# Fitting a nanobody to an oyster lectin-like protein

The starting design is a 125-residue nanobody with no reliably predicted position on its target, the C-type lectin domain family 4 member G-like protein of Saccostrea (possibly a single domain of it). None of these binders has been made or assayed, so structures and binding effects alike are computed.

Target sequence: MVCLLNTRFLEERDGWKFFGNYKACESGWYPFAGHCYYLNETKVTWKAAKTQCTVQNSYLVEVNSAKEYKWISEMFLSENGNGNNTLITTTWIGARRKNDNVTWVQSNEPVLQSWVASSLDGRGNCVFMKYTGHWIDVSCGSAKHLHASVCEKMV

Starting binder: QVQLQESGGGLVQPGGSLRLSCAASGLTSSIIGMGWFRQAPGKEREFVAMIFRRSGFSDYADSVKGRFTISRDNGKNTVYLQMDSLKPEDTAVYYCAALPRGGGVYPDDPYYDSWGQGTQVTVSS

Co-folded model of the target and the binder:
């Protein structure tokens, strides 16, 4: 009864799945679709958030699909942000405005807005995402705009 | 420990309907979703549908889109699979499974943590 065999998860240090070989993310990182994600709960500027991800050999999250958004939302985002200590209300994302165009900083790809509830009005050059799925552009370095962040890297 | 109990399987004519239920107990915050899989004789287990616990976002295998609907109760501890317009090729044992938070495995990589014992669905004329 192969389908009744026990399911096991990789511990980050023990690393390996027993239903087949796959690599899990390191401790504190959550895997999705070939990438690893890390939550920084401390509210900081976009520039500081980018640096926090770079120090971990990663980048500010780049949200490339509705499925990725839905998973990030399920994993990290909540209206209250304190349902447990892994939920936040907003996150910086790795999008930046350059010459009136919004691009992903890590991939250099254009930000696709056809699936996003966009409010990018030119108020600033850096972008955060609310638990509602709205994206808002604001100053990259102003102490008036402090948010948590999600880092992303390849498995 | 998460325990899953399926019910609602049976024999049905082609074009008919069934509603499967999966009652979960012992769900922890580490479980972010639930799903349905099926295995026909001589075939590999295949994904059918999934639903996230908090958001209610759901997704389906192409072979069942438009015919099957996954849903959950308000307590989010029971999921349902409404199966309409059933075909002989839907004949299988249907399994409920829990999607763990730490696995990061989306439905197309079926490392679901816990499984029910399955319920038989037979569609025959």
């Amino acid at each position: 009864m192969v389908c009744l065999l026990n399911t096991r998860f990789l511990e980050e240090r023990d690393g390996w799945k027993f239903f087949g070989n796959y690599k899990a993310c390191e401790s504190g990182w959550y895997p999705f679709a070939g990438h690893c994600y890390y939550l920084n709960e401390t509210k900081v500027t976009w520039k500081a958030a980018k640096t926090q991800c770079t120090v971990q050999n990663s980048y500010l999250v780049e949200v490339n699909s509705a499925k990725e958004y839905k998973w990030i939302s399920e994993m990290f985002l909540s209206e209250n942000g304190n349902g447990n200590n892994t939920l936040i209300t907003t996150t910086w994302i790795g999008a930046r405005r350059k010459n009136d165009n919004v691009t992903w900083v890590q991939s250099n790809e254009p930000v696709l807005q056809s699936w996003v509830a966009s409010s990018l009005d030119g108020r600033g050059n850096c972008v955060f995402m609310k638990y509602t799925g709205h994206w808002i552009d604001v100053s990259c370095g102003s102490a008036k705009h402090l948010h948590a962040s999600v880092c992303e890297k390849m498995v | 420990q998460v325990q899953l109990q399926e019910s609602g399987g049976g024999l049905v004519q082609p074009g008919g309907s069934l509603r499967l239920s999966c009652a979960a107990s012992g769900l922890t915050s580490s479980i972010i979703g639930m799903g349905w899989f099926r295995q026909a004789p001589g075939k590999e287990r295949e994904f059918v549908a999934m639903i996230f616990r908090r958001s209610g976002f759901s997704d389906y295998a192409d072979s069942v889109k438009g015919r099957f609907t996954i849903s959950r109760d308000n307590g989010k501890n029971t999921v349902y699979l409404q199966m309409d317009s059933l075909k002989p090729e839907d004949t299988a044992v249907y399994y409920c499974a829990a999607l763990p938070r730490g696995g990061g495995v989306y439905p197309d990589d079926p490392y679901y943590d816990s499984w029910g014992q399955g319920t038989q669905v037979t569609v025959s004329s």

Numbering runs sequentially along each chain, without an antibody scheme. Every step changes binder residues in the template, meaning the best design so far, and is judged against it.

## The CDR2 and CDR3 loops

Problem 1. The changes p.Tyr106Thr/p.Pro107Arg replace two CDR3 residues whose contacts are unknown. Is the variant predicted to bind better or worse than the template?

Solution. Worse, so the starting design remains the template. No reliable pose emerges to explain why.

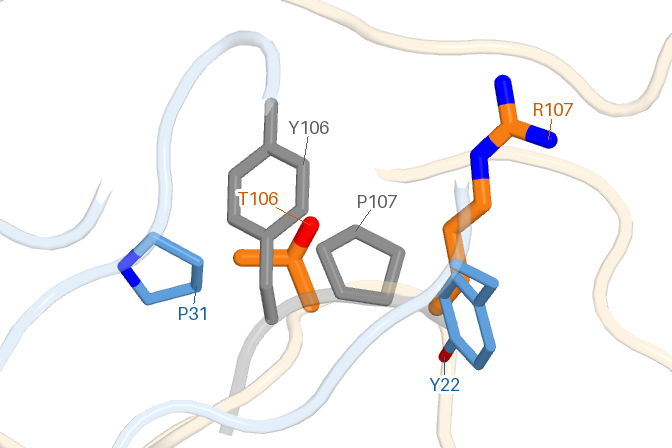
Binder p.Tyr106Thr/p.Pro107Arg near target Tyr22 and Pro31, with old side chains in gray overlaid on the new pose, new ones in orange and target residues in blue. Only one of the repeated predictions is pictured each time, with dashes for its possible hydrogen bonds; some don't hold up in repeat predictions, and the text doesn't count them.

Problem 2. Each change in p.Ser55Gly/p.Tyr106Phe removes a hydroxyl with no known partner, in CDR2 and CDR3 respectively. Is this tolerated without loss of predicted affinity?

Solution. No, predicted affinity falls and the template stays. The binder's placement is still uncertain.

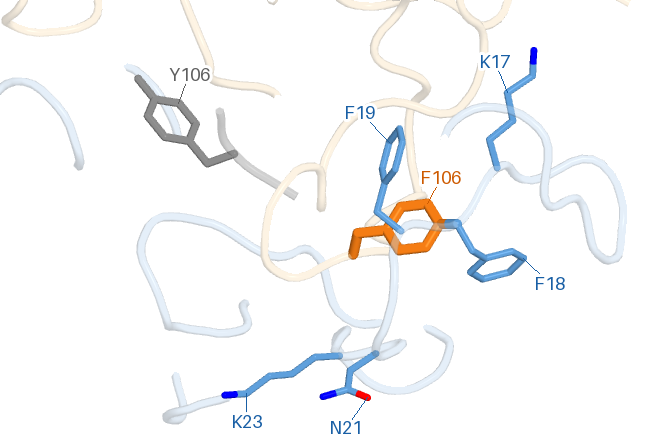
Binder p.Tyr106Phe near target Phe18, Phe19 and Asn21.

Problem 3. At CDR3 positions with undefined contacts, p.Val105Tyr/p.Pro110Glu adds an aromatic ring and an acid. Is modelled binding up, down or flat?

Solution. Down, and the pair is dropped. The pose is unresolved, and neither change can be blamed alone.

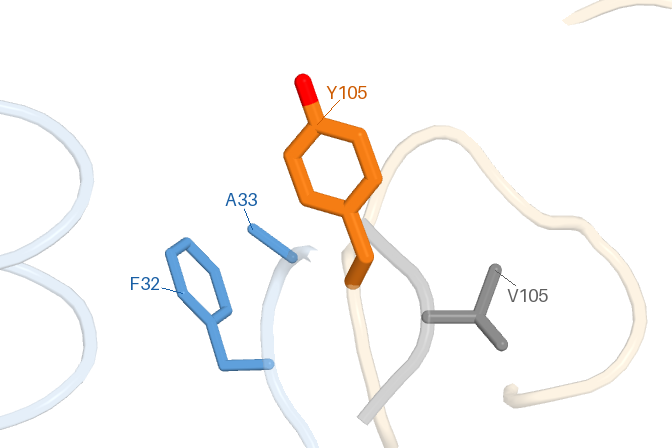
Binder p.Val105Tyr beside target Phe32 and Ala33.

Problem 4. The pair p.Asp59His/p.Tyr112Ser removes a CDR2 acid and a CDR3 ring, neither with established contacts. What is the expected outcome?

Solution. Probably diminished binding, with no dependable structure to interpret. The template is kept.

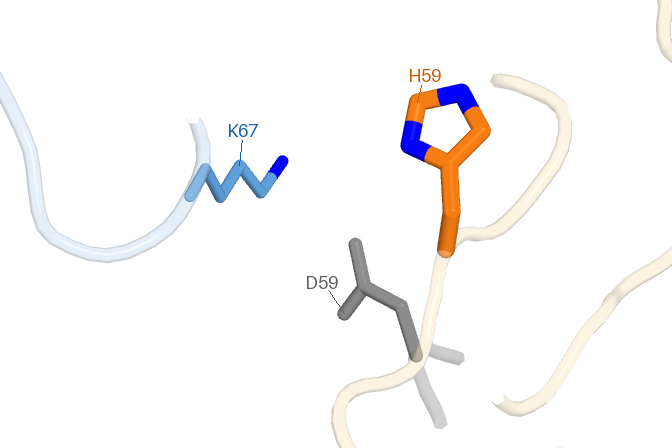
Binder p.Asp59His beside target Lys67.

Problem 5. With p.Tyr111Val/p.Tyr112Leu, neighbouring CDR3 aromatics of unknown role become aliphatic. Does this compromise predicted binding?

Solution. Yes, and both tyrosines stay. Ring surface may matter here, but the model is too uncertain to show it.

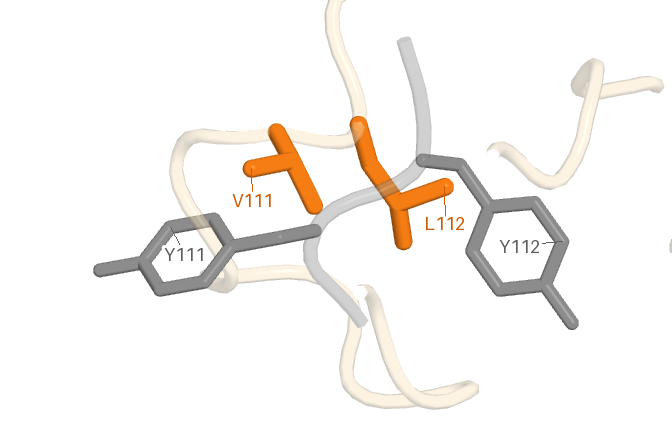
Binder p.Tyr111Val/p.Tyr112Leu, with no target residue near enough to draw.

Problem 6. The changes p.Arg54Asp/p.Tyr111Ile reverse a CDR2 charge and remove a CDR3 ring, both without known partners. Would you expect a stronger or weaker binder?

Solution. Weaker, by prediction, so the template stands. No trustworthy contacts account for it.

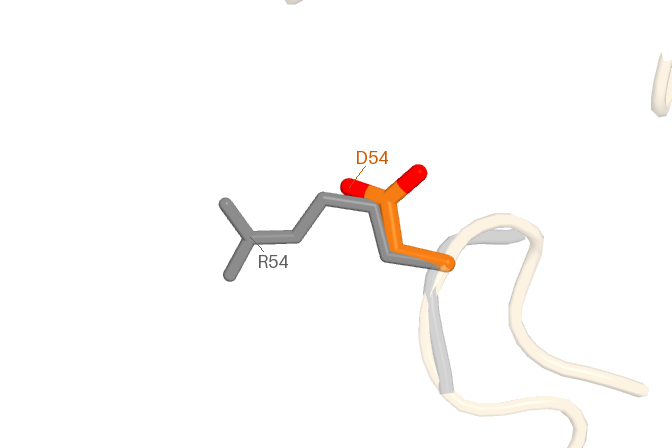
Binder p.Arg54Asp, with no target residue in drawing range.

## The flanks of CDR3 and the CDR2 turn

Problem 7. The pair p.Arg101Gly/p.Asp113His replaces charged residues, their contacts undetermined, toward either end of CDR3. Is predicted binding better or worse?

Solution. Worse, and neither change is kept. Glycine might loosen the loop, though there is no settled pose to support this.

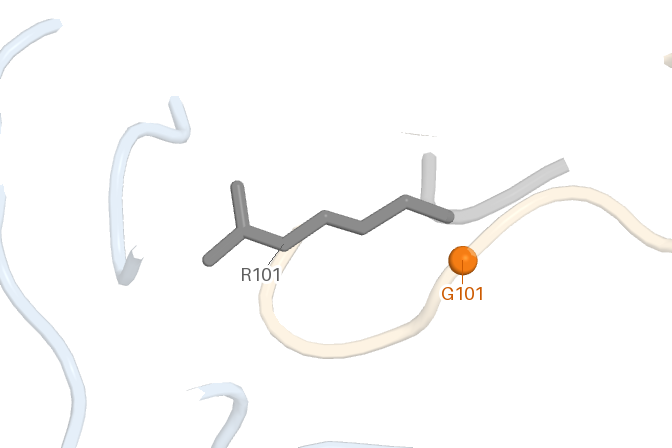
Binder p.Arg101Gly, with no target residue close enough to show.

Problem 8. In CDR2, p.Arg54Thr/p.Ser55Gln shortens one side chain and lengthens the next, neither with assigned contacts. Is predicted affinity preserved?

Solution. No, it drops, and the template is unchanged. The binding geometry remains unclear.

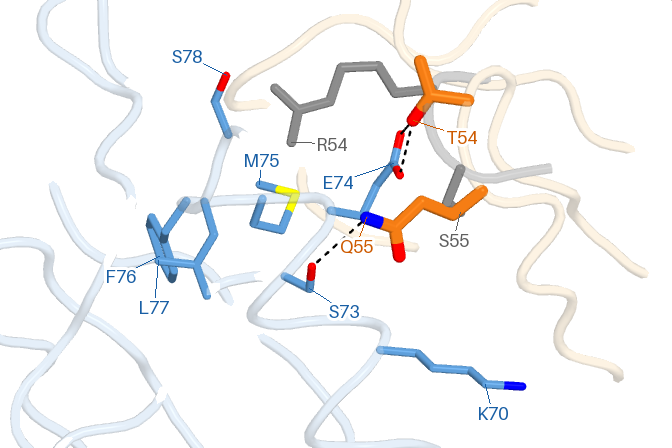
Binder p.Arg54Thr/p.Ser55Gln near target Lys70, Ser73, Glu74 and Leu77.

Problem 9. At positions with no known partners, p.Arg54Lys/p.Tyr112Ser keeps a positive charge and removes a ring. Does computed binding go up, go down or stay flat?

Solution. Down, again without a reliable pose, so the template stays. Ser112 also appears in step 4, which makes it a suspect without isolating it.

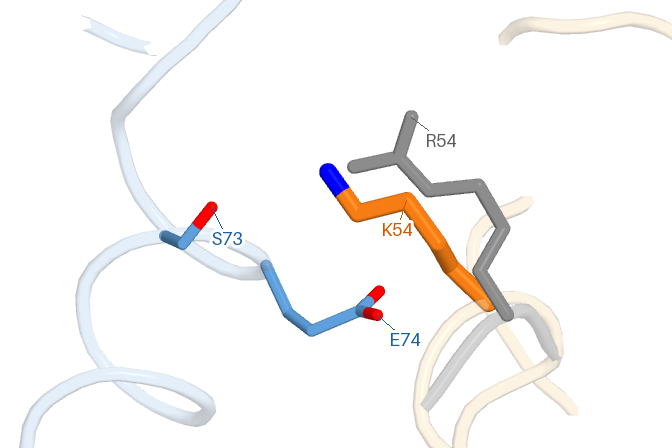
Binder p.Arg54Lys near target Ser73 and Glu74.

Problem 10. The changes p.Phe57Glu/p.Tyr111Phe swap a CDR2 ring for an acid and remove a CDR3 hydroxyl, with the old contacts unknown. What outcome is expected?

Solution. Probably diminished binding, and the pair is set aside. The model offers no firm structural reason.

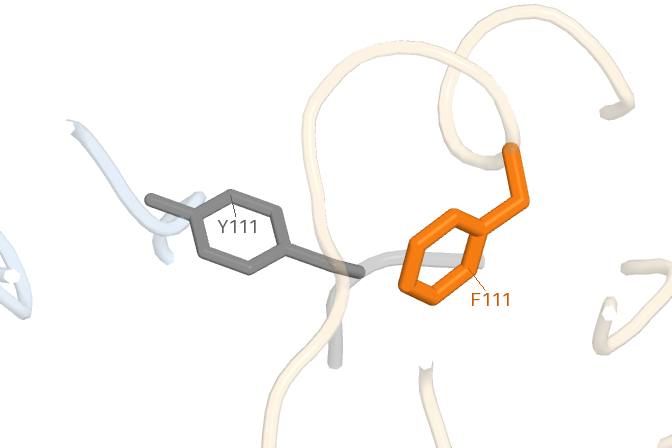
Binder p.Tyr111Phe, with no target residue near enough to appear.

Problem 11. The pair p.Val105Tyr/p.Tyr111Phe combines changes from steps 3 and 10, at CDR3 positions whose contacts are undefined. Does it compromise predicted binding?

Solution. It does not; it strengthens it greatly, and this becomes the template. A credible pose appears, with binder Tyr105 against target Phe32 and Ala33, and binder Phe111 against target Tyr22. The rings plausibly suit this largely nonpolar surface. Either both changes are needed, or the accompanying glutamates masked a benefit earlier.

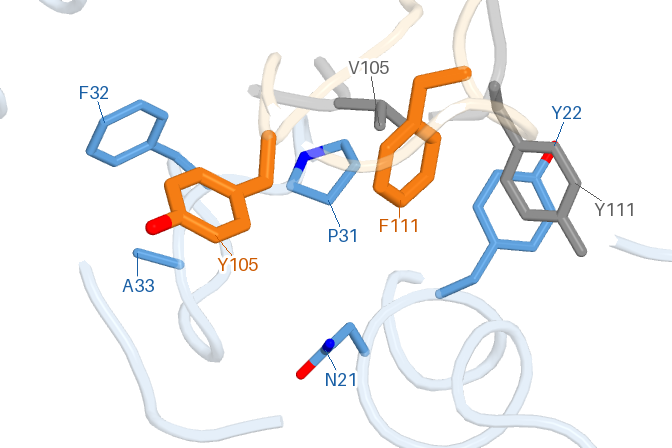
Binder p.Val105Tyr/p.Tyr111Phe near target Tyr22, Pro31, Phe32 and Ala33.

## CDR3 along the target's aromatic surface

Problem 12. Binder Gly102 grazes target Tyr30 and Pro31, while binder Pro110 just reaches target Phe9. Would p.Gly102Phe/p.Pro110Glu give a stronger or weaker predicted binder?

Solution. Far weaker, so the template is retained. The defined pose is lost. Glu110 also features in the setback of step 3, suggesting that a flexible acid is a poor substitute for this rigid proline, although this pair cannot settle the cause.

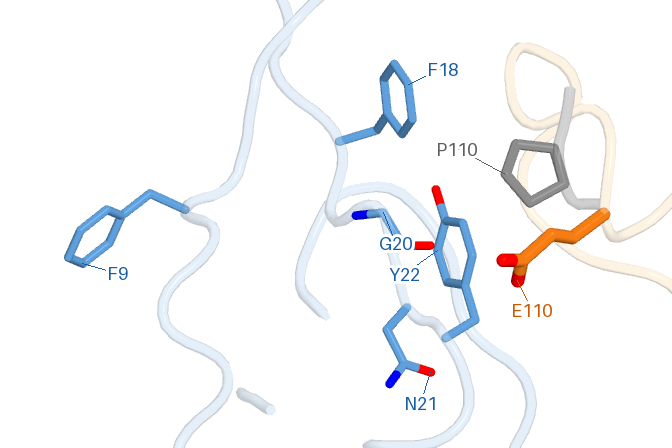
Binder p.Pro110Glu near target Phe9, Phe18 and Tyr22.

Problem 13. Binder Gly102 lightly touches target Tyr30 and Pro31, and binder Gly103 brushes that same proline. Is p.Gly102Phe/p.Gly103Ser predicted to bind better or worse?

Solution. Better, and both changes carry forward. Binder Phe102 nestles against target Tyr30, Leu39 and Phe76, while binder Ser103 skims target Tyr30, Pro31 and Met75. The pose shifts, bringing binder Ile32 against target Glu74. Binder Arg54 trades its hydrogen bonding with target Glu74 for a bond to Ser73 and packing on Glu79.

The new ring probably covers a hydrophobic patch that glycine leaves open, though its effect is not isolated. This points further to Glu110 as the trouble in step 12.

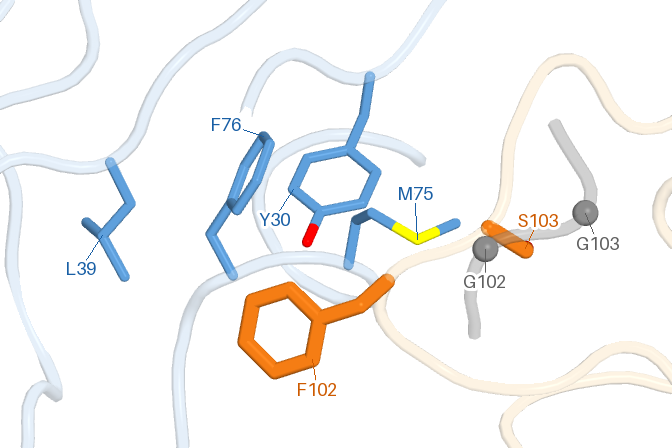
Binder p.Gly102Phe/p.Gly103Ser with target Tyr30, Leu39, Met75 and Phe76.

Problem 14. Binder Pro107 makes no lasting contact, and binder Asp108 rests on target Phe18. Is p.Pro107Asp/p.Asp108Gly tolerated without loss of predicted affinity?

Solution. Yes, and predicted affinity even improves, making this the template. Binder Asp107 forms a backbone hydrogen bond with target Tyr22, which binder Gly108 only grazes. Binder Tyr105 gains packing against target Tyr22 and Pro31, as does binder Leu99 against target Met75. A freer backbone may let the loop settle closer.

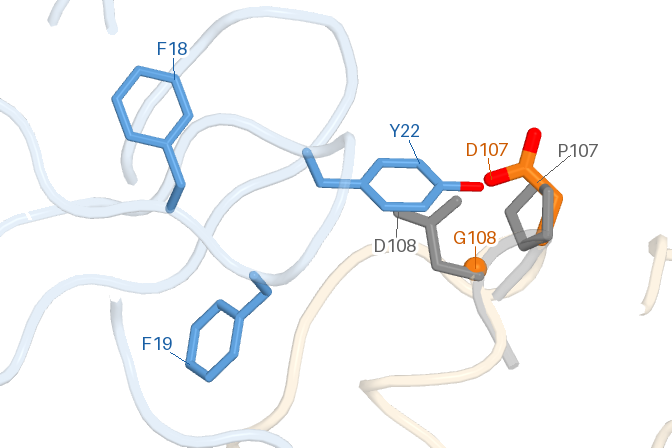
Binder p.Pro107Asp/p.Asp108Gly with target Phe18, Phe19 and Tyr22.

## The target helix and its surroundings

Problem 15. Binder Phe57 lies against target Lys67 and Lys70, while binder Asp113 has no steady partner. After p.Phe57Tyr/p.Asp113Trp, is modelled binding up, down or flat?

Solution. Sharply down, and the template stays. In a different pose, binder Tyr57 still meets both lysines and binder Trp113 meets target Trp16. The bulky tryptophan may encourage a poorer orientation, but the contacts alone do not explain the loss.

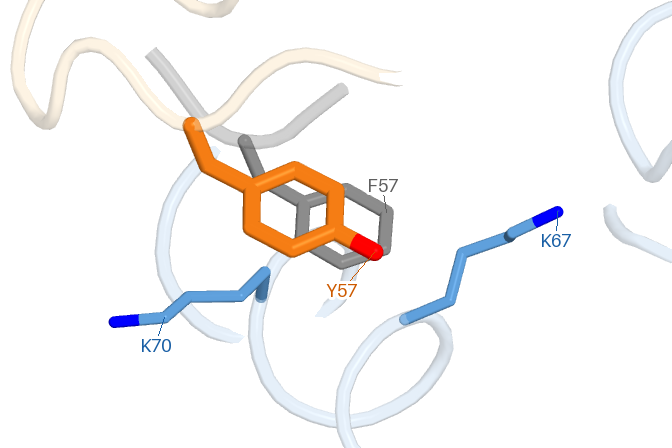
Binder p.Phe57Tyr beside target Lys67 and Lys70.

Problem 16. Binder Ile32 sits against target Glu74 and Met75. Binder Arg54 hydrogen-bonds to target Ser73 and Leu77 and leans on Glu74, Glu79 and Tyr131. What is the expected outcome of p.Ile32Val/p.Arg54Thr?

Solution. Probably about the same binding, so the template is kept. Binder Val32 retains only target Glu74, and binder Thr54 scarcely reaches target Glu74 and Glu79. Binder Arg101 also loses its hydrogen bond to the backbone of target Met75. These interactions may add little, perhaps because water bonds to the polar groups about equally well.

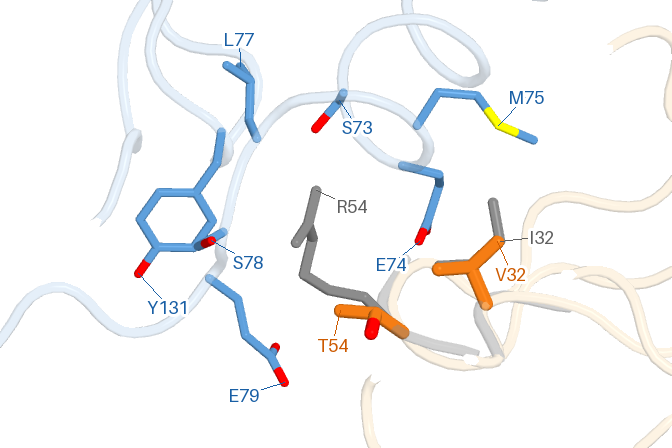
Binder p.Ile32Val/p.Arg54Thr near target Ser73, Glu74, Met75 and Glu79.

Problem 17. Binder Ser103 skims target Tyr30, Pro31 and Met75, and binder Asp107 has a backbone hydrogen bond with target Tyr22. Does p.Ser103Tyr/p.Asp107Asn compromise predicted binding?

Solution. Yes, severely, and the pair is discarded. The binder can no longer be placed reliably. Tyrosine may be too large where glycine and serine fit, though the lost charge at position 107 could also matter.

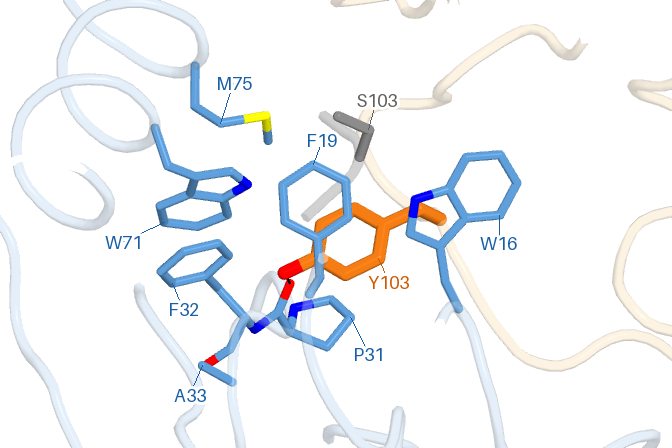
Binder p.Ser103Tyr near target Pro31, Phe32, Trp71 and Met75.

## The whole interface

The best design is the template from step 14, predicted to bind far better than the start and with a confidently modelled interface. It carries p.Gly102Phe/p.Gly103Ser/p.Val105Tyr/p.Pro107Asp/p.Asp108Gly/p.Tyr111Phe.

Final binder: QVQLQESGGGLVQPGGSLRLSCAASGLTSSIIGMGWFRQAPGKEREFVAMIFRRSGFSDYADSVKGRFTISRDNGKNTVYLQMDSLKPEDTAVYYCAALPRFSGYYDGDPFYDSWGQGTQVTVSS

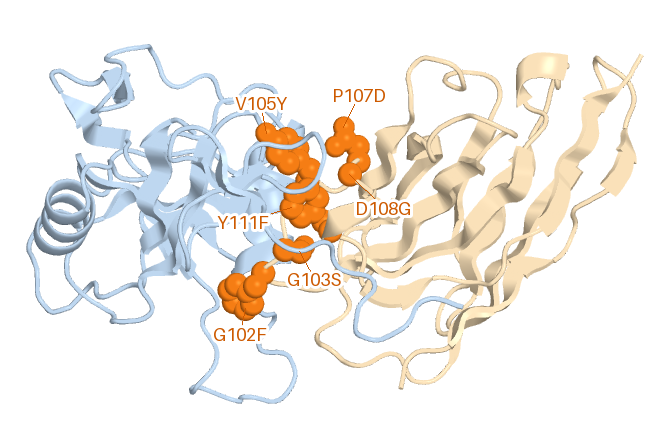
The final complex, with the target in pale blue, the binder in pale orange and side chains that differ from the start as orange spheres.

The predictions favor a CDR3 that lays aromatic rings on the target's nonpolar surface. Binder Phe102 covers target Tyr30, Leu39 and Phe76; binder Tyr105 covers target Tyr22, Pro31 and Phe32; and binder Pro110 and Phe111 meet target Phe19 and Tyr22. Between these anchors, the favored loop has a small residue at 103 and Asp107 followed by Gly108.

On the helix, the model places binder Phe52 against target Lys70, Trp71 and Glu74, and binder Phe57 against target Lys67 and Lys70. Binder Ser55 hydrogen-bonds to target Glu74, and binder Asp59 forms a salt bridge with target Lys67. This suggests keeping rings at 52 and 57, a small polar residue at 55 and an acid at 59, while positions 32 and 54 accept smaller side chains.

The predictions disfavor variants with glutamate at 110, bulk at 103, aliphatic residues at 111, no ring at 112, or Tyr57 together with Trp113. Each of these cautions rests on paired changes, so none is established for a single residue.